# Editing a nanobody against a phage tail protein

The target is a phage tail protein from a Desulfobacterales bacterium, possibly just one domain of it. The site considered here lies on its helices and mixes hydrophobic, polar and charged side chains.

Target sequence: MAFTSTDLTNVEAAIVALATGSRKVEVSIVGKTITYSERLAGLEKLKILRSTIQTELDSTAYPLRTYAKQGGRGA

Starting nanobody: QVQLQESGGGLVQAGGSLRLSCAVSGISSSELTVYWYRQAPGKQRELVAIILPSGKSGYADSAKGRFTISRDNTKNTVYLQMDNLKPEDTAVYYCNAERYLREYWGQGTQVTVSS

Backbone model:
Amino acid sequence: MAFTSTDLTNVEAAIVALATGSRKVEVSIVGKTITYSERLAGLEKLKILRSTIQTELDSTAYPLRTYAKQGGRGA
Amino acid sequence: QVQLQESGGGLVQAGGSLRLSCAVSGISSSELTVYWYRQAPGKQRELVAIILPSGKSGYADSAKGRFTISRDNTKNTVYLQMDNLKPEDTAVYYCNAERYLREYWGQGTQVTVSS
């Protein structure tokens, strides 16, 4: 199952929470719960995850438009 | 080269307002996660507000309801609007930005709130 916009929202909420005072956060991504209990290390990992999800969502949106045109003779 | 330049700090009376600016050059600010940090004398640096490329924002408890972070893509600038300022808001304020694990810092701008 690919990342969704909900996964992006969840990761962004976790970044905000951990950055603004929480000592640990739990985030649900693609139906899996991940716990980040170290503020600085957790922020770095969440920033990487957010970037990965955003890149995948952007790529999916762009190829969907291109893909539909190329393969979309009625399909 | 990516550069951040803060401005808008100064001396203000308690209850007053200031708007800090973080001007971004070398990259579109819409690609950045931007943080405002502050550091008061003798204290550790603390996060005040964050704005993500998506536009989602968050605030430390000390800032909620009084501070607003925003982005103006036409000016490539991130703002921190600070209202109802208190003497405990006195600090050097820094903008910090991140993209693909690369970090950029501004020089800091002093905010002093007198009672």

All structures and binding outcomes here were computed, and none was measured in a laboratory. Residues are numbered sequentially along each chain, without an antibody numbering scheme. Each variant was built from, and compared with, the current lead. At first this was the starting nanobody, which had no reliably predicted position on the target.

## 1. p.Ile50Ala

Shortening the binder's Ile50, in CDR2, to alanine ranked worse. The edit removed hydrophobic bulk, but neither design docked convincingly, so no particular contact explains the drop.

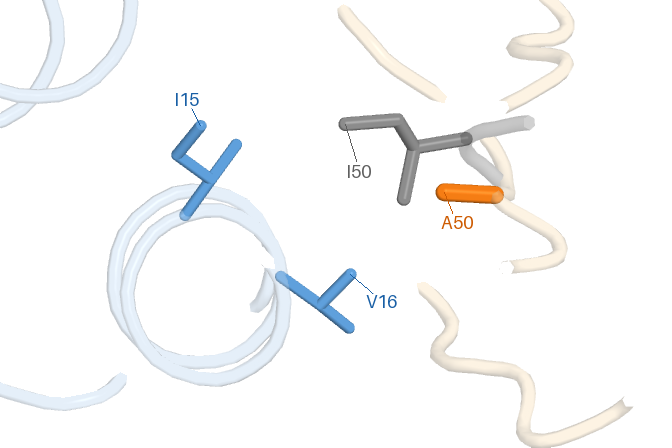
p.Ile50Ala with target Ile15 and Val16, showing the old side chain in gray, the new one in orange and target residues in blue. Only one of the repeated predictions is pictured each time, with dashes for its possible hydrogen bonds; the text counts only contacts that most of the models share.

## 2. p.Gly58Leu

Leucine in place of CDR2's Gly58 also ranked worse. Replacing glycine adds bulk and restricts the backbone, though the placement was too uncertain to say whether either mattered.

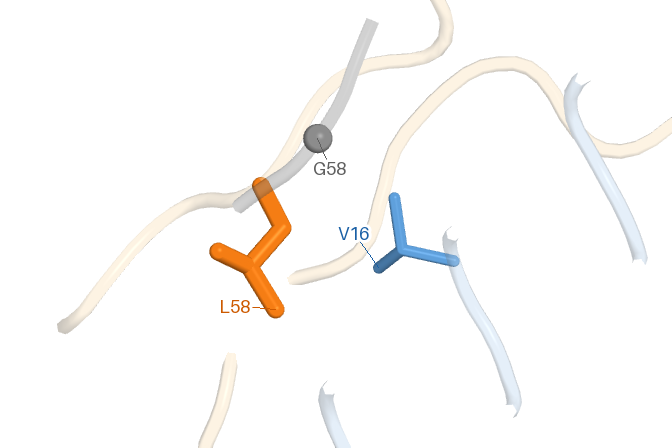
p.Gly58Leu, drawn with target Val16.

## 3. p.Leu52Pro/p.Gly58Ser/p.Glu103Asp

Two CDR2 edits and a shorter acid in CDR3 together ranked below the current lead. Proline may have strained CDR2, but there were no dependable contacts to test that idea.

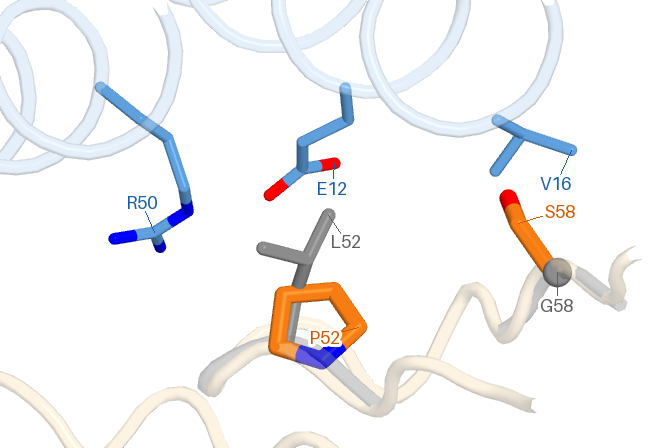
p.Leu52Pro/p.Gly58Ser with target Glu12, Val16 and Arg50, the old binder laid onto the new pose.

## 4. p.Pro53Phe

With phenylalanine replacing Pro53 in CDR2, the design ranked worse. A backbone constraint was traded for a large aromatic group, and the binding mode remained unresolved.

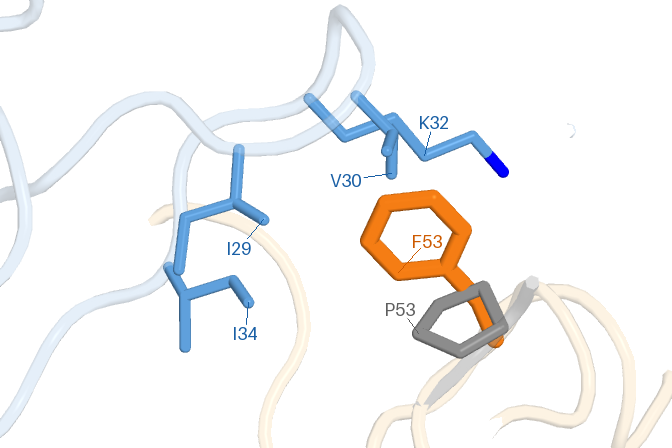
p.Pro53Phe with target Ile29, Val30, Lys32 and Ile34, the old binder superimposed on the new pose.

## 5. p.Lys56His/p.Leu101Phe

Histidine in CDR2 and phenylalanine in CDR3 left the ranking about level. The two new rings produced no credible docking, and the starting design stayed in place.

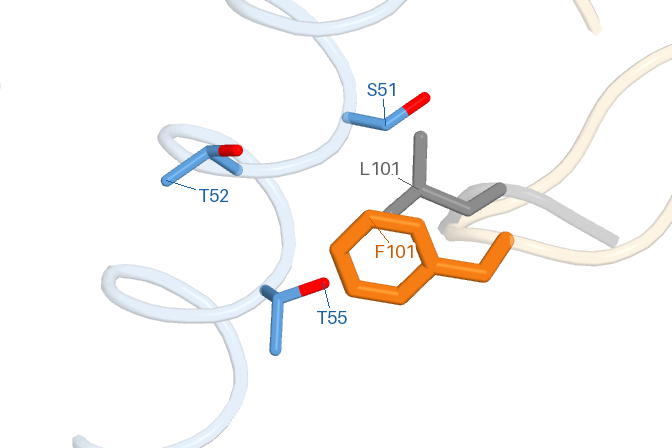
p.Leu101Phe with target Ser51, Thr52 and Thr55, the old binder overlaid on the new pose.

## 6. p.Leu52Ile/p.Glu98Gln

This pair ranked worse. It moved a side-chain branch in CDR2 and removed a negative charge from CDR3, but without a trustworthy complex the cause was unclear.

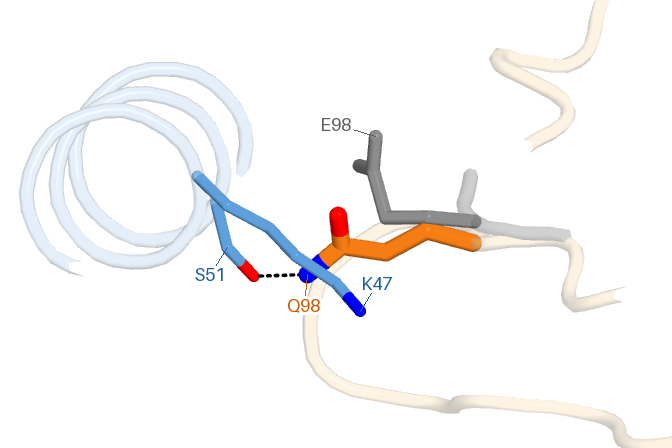
p.Glu98Gln with target Lys47 and Ser51, the old binder laid onto the new pose.

## 7. p.Tyr35Arg/p.Glu98Gly

Arginine in CDR1 combined with glycine in CDR3 ranked worse too. The binder became more positive and lost an aromatic ring, while its position on the target stayed uncertain.

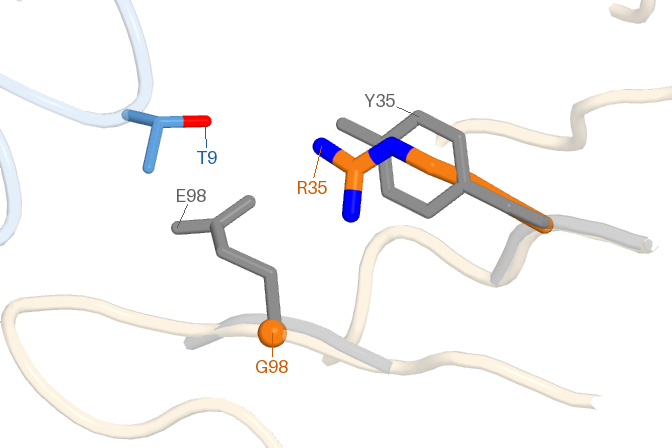
p.Tyr35Arg/p.Glu98Gly with target Thr9, the old binder superimposed on the new pose.

## 8. p.Tyr35Leu/p.Ser54Gln/p.Gly58Pro

One CDR1 edit and two in CDR2 gave a worse-ranked design. Again no reliable interface emerged to explain the result, and the starting nanobody remained the current lead.

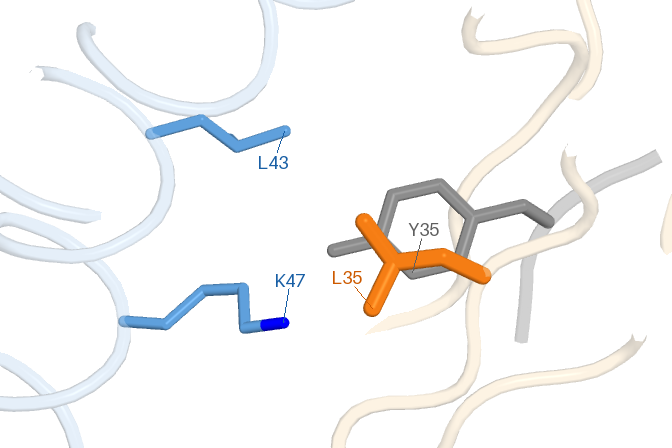
p.Tyr35Leu, shown with target Leu43 and Lys47.

## 9. p.Leu52Phe/p.Lys56Val/p.Tyr100His

These edits ranked far better, and all were carried forward. For the first time, the nanobody had a well-defined predicted pose. In CDR2, Phe52 lay against target Glu12, Ile15 and Arg50, while Val56 rested against Glu12. In CDR3, His100 only grazed target Ser51, Thr55 and Asp58.

A broad ring can cover both a hydrophobic residue such as isoleucine and the carbon stems of charged side chains, which may explain how phenylalanine bridged two helical stretches. Compact valine may likewise fit against Glu12's stem more neatly than flexible lysine. Because the edits arrived together, this variant could not apportion the gain.

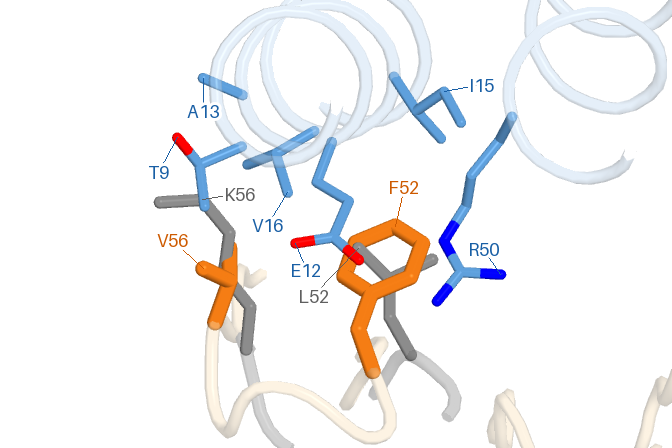
p.Leu52Phe/p.Lys56Val with target Thr9, Glu12, Ala13, Ile15, Val16 and Arg50.

## 10. p.Pro53Ala/p.Ser57Leu/p.Tyr59Phe

Changing these three CDR2 residues ranked worse than the new lead. Pro53 had brushed target Arg50, whereas alanine kept no consistent contact. Leu57 touched target Val16 as lightly as serine had, and Phe59 skimmed Ala19 as well as Thr20, which tyrosine had grazed.

The binder also shifted. Its Thr33 gained a hydrogen bond to target Arg50, and its Tyr37 met Leu43 and hydrogen-bonded to Lys47. However, binder Ile50 left target Val16, Val56 left Glu12, and Ser54 lost its hydrogen bond to Glu12. Those CDR2 losses apparently outweighed the gains.

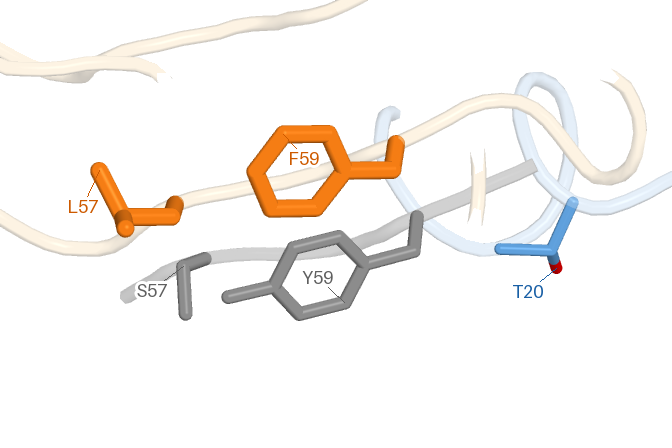
p.Ser57Leu/p.Tyr59Phe, drawn with target Thr20.

## 11. p.Tyr35Phe/p.Phe52Leu

Removing a hydroxyl in CDR1 and restoring leucine in CDR2 ranked far worse. Binder Tyr35 had leaned on target Lys47, and Phe52 on Glu12, Ile15 and Arg50. The variant no longer docked reliably. Losing the ring at 52 was a plausible cause, although the hydroxyl could also have mattered.

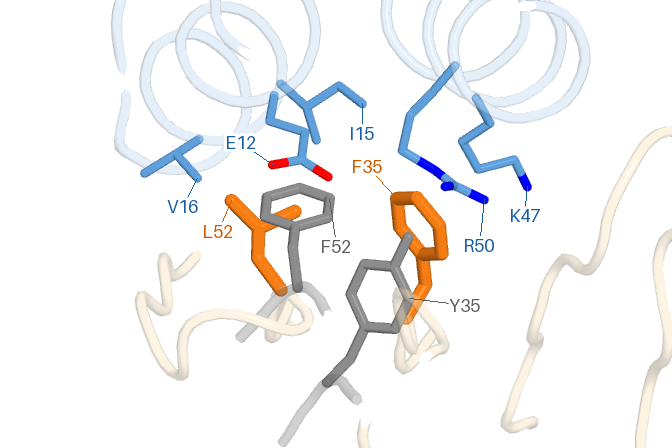
p.Tyr35Phe/p.Phe52Leu with target Glu12, Ile15, Val16, Lys47 and Arg50.

## 12. p.Pro53Val/p.Leu101Met

This CDR2 and CDR3 pair ranked worse. Val53 grazed target Gln54 instead of Arg50. Leu101 had nestled against target Ile48 and Ser51; methionine kept Ser51, adding a backbone hydrogen bond, but lost hydrophobic Ile48.

The pose moved, bringing hydrogen bonds from binder Thr33 to target Arg50 and from Tyr37 to Lys47, plus contact between Phe52 and Val16. Binder Ile50, Ser54 and Val56 lost the same contacts as in variant 10. Both variants replaced Pro53, suggesting that its rigidity helped position CDR2, though neither isolated that edit.

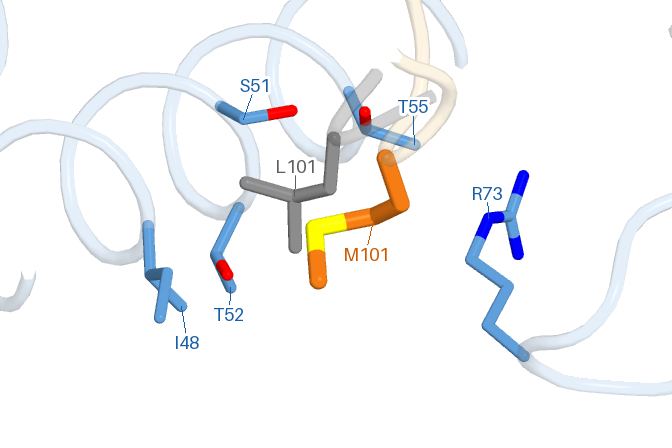
p.Leu101Met with target Ile48, Ser51, Thr52, Thr55 and Arg73, the old binder overlaid on the new pose.

## 13. p.Tyr35Asp/p.Pro53Gln/p.Ser54Tyr

The ranking became far worse with these three edits. In the current lead, binder Tyr35 met target Lys47, Pro53 brushed Arg50 and Ser54 hydrogen-bonded to Glu12. Afterwards, no dependable pose remained. Tyrosine may have been too large for serine's place, but losing the CDR1 ring or the proline could also have been responsible.

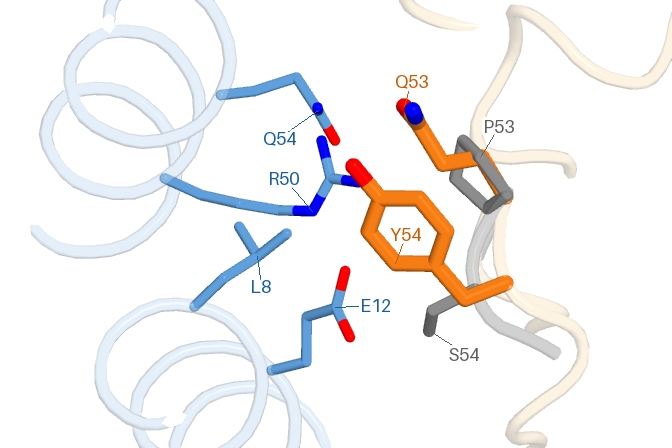
p.Pro53Gln/p.Ser54Tyr with target Leu8, Glu12, Arg50 and Gln54, the variant laid onto the earlier design's pose.

## 14. p.Ser54Thr

Threonine at CDR2 position 54 ranked better and was kept. Like serine, it hydrogen-bonded to target Glu12, but it also fitted against that residue and Leu8. Elsewhere, binder Pro53 settled more closely against target Arg50, and His100 gained a hydrogen bond to Ser51.

This single edit accounted for the predicted gain. Threonine keeps serine's hydroxyl and adds a methyl group, which probably suits a spot where an acid adjoins a hydrophobic side chain.

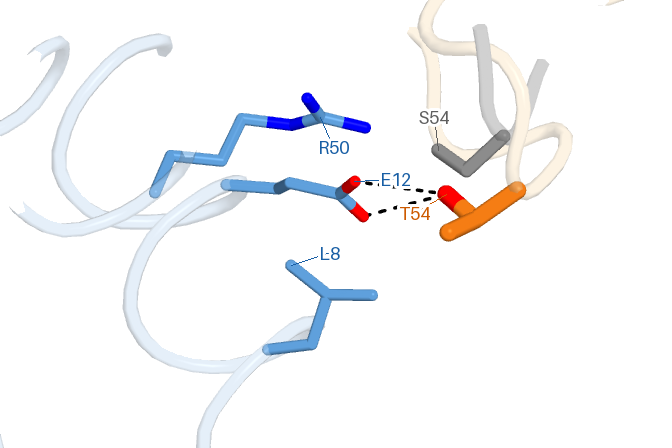
p.Ser54Thr with target Leu8, Glu12 and Arg50.

## 15. p.Leu32Tyr/p.Ile50Leu

This CDR1 and CDR2 combination ranked better, becoming the current lead. Neither leucine nor tyrosine at 32 contacted the target consistently, and Leu50 sat against target Val16 just as isoleucine had, preserving a hydrophobic match.

The differences appeared elsewhere. Binder Glu98 formed a salt bridge with target Lys47, while Pro53 lost its close contact with Arg50, and Leu101 with Ser51. The charge pair may have contributed, but the edited residues' own contacts did not explain the gain, and neither edit was tested alone.

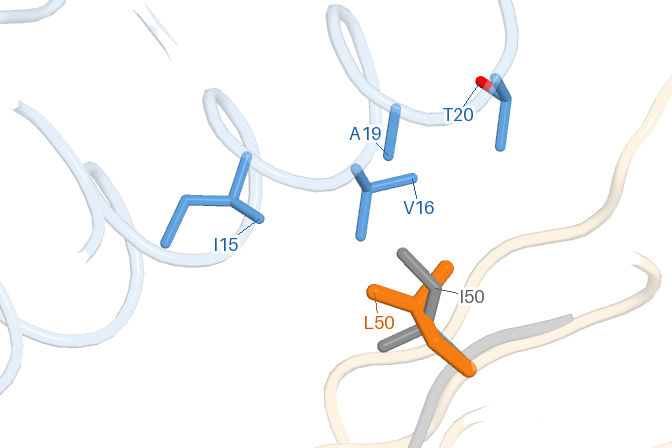
p.Ile50Leu with target Ile15, Val16, Ala19 and Thr20.

## 16. p.Phe52Leu

Returning CDR2 position 52 to leucine ranked far worse. Phenylalanine had covered target Glu12, Ile15 and Arg50, and with leucine the whole docking became uncertain. Unlike variant 11, this isolated the edit and showed that the predicted interface depended on Phe52. Leucine is also hydrophobic, so the ring's size and flat shape probably made the difference.

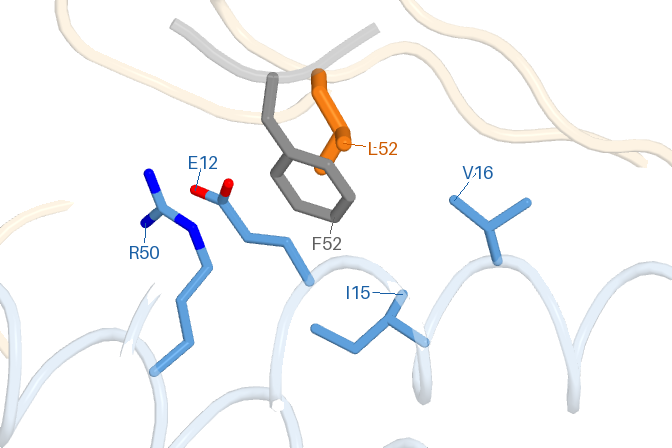
p.Phe52Leu with target Glu12, Ile15, Val16 and Arg50.

## The final design

Variant 15 was the best overall, ranking far better than the start, with a confidently predicted interface. It carried p.Leu32Tyr/p.Ile50Leu/p.Leu52Phe/p.Ser54Thr/p.Lys56Val/p.Tyr100His.

Final nanobody: QVQLQESGGGLVQAGGSLRLSCAVSGISSSEYTVYWYRQAPGKQRELVALIFPTGVSGYADSAKGRFTISRDNTKNTVYLQMDNLKPEDTAVYYCNAERHLREYWGQGTQVTVSS

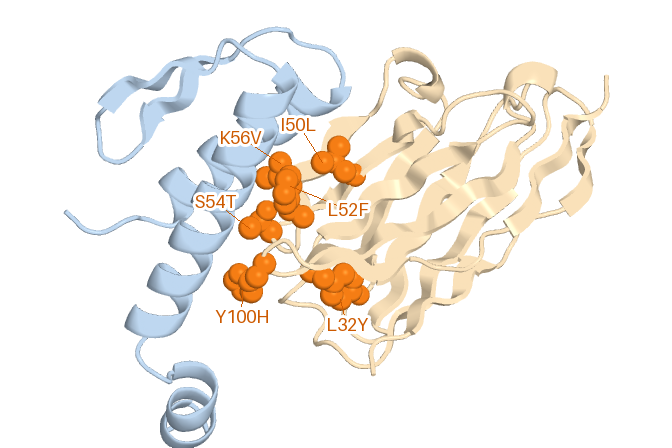
The whole final complex, with the target in pale blue, the binder in pale orange and side chains that differ from the start as orange spheres.

## What this target wants from a binder

The predictions favor a closely fitted CDR2. The clearest preferences are for an aromatic ring at binder position 52, spanning target Glu12, Ile15 and Arg50, and a small hydroxyl-bearing residue at 54, where threonine hydrogen-bonded to Glu12 and touched Leu8 and Thr9. Aliphatic side chains completed this surface: binder Val56 against target Thr9 and Glu12, Leu50 against Val16, and framework Leu47 against Ala19.

On the other helical stretch, the model supports an acid at binder 98 to pair with target Lys47, a polar ring at 100 to hydrogen-bond to Ser51 and touch Gln54, and a hydrophobic residue at 101 against Lys47 and Ile48. These CDR3 choices were never tested singly.

Above all, the predictions argue against leucine in place of Phe52. They also discourage shifts that pull CDR2 away from target Glu12 and Val16, even when new hydrogen bonds appear elsewhere. Every variant that replaced binder Tyr35, Pro53, Gly58 or Glu98 ranked worse, although most carried other edits or lacked a reliable pose, so that caution is weaker.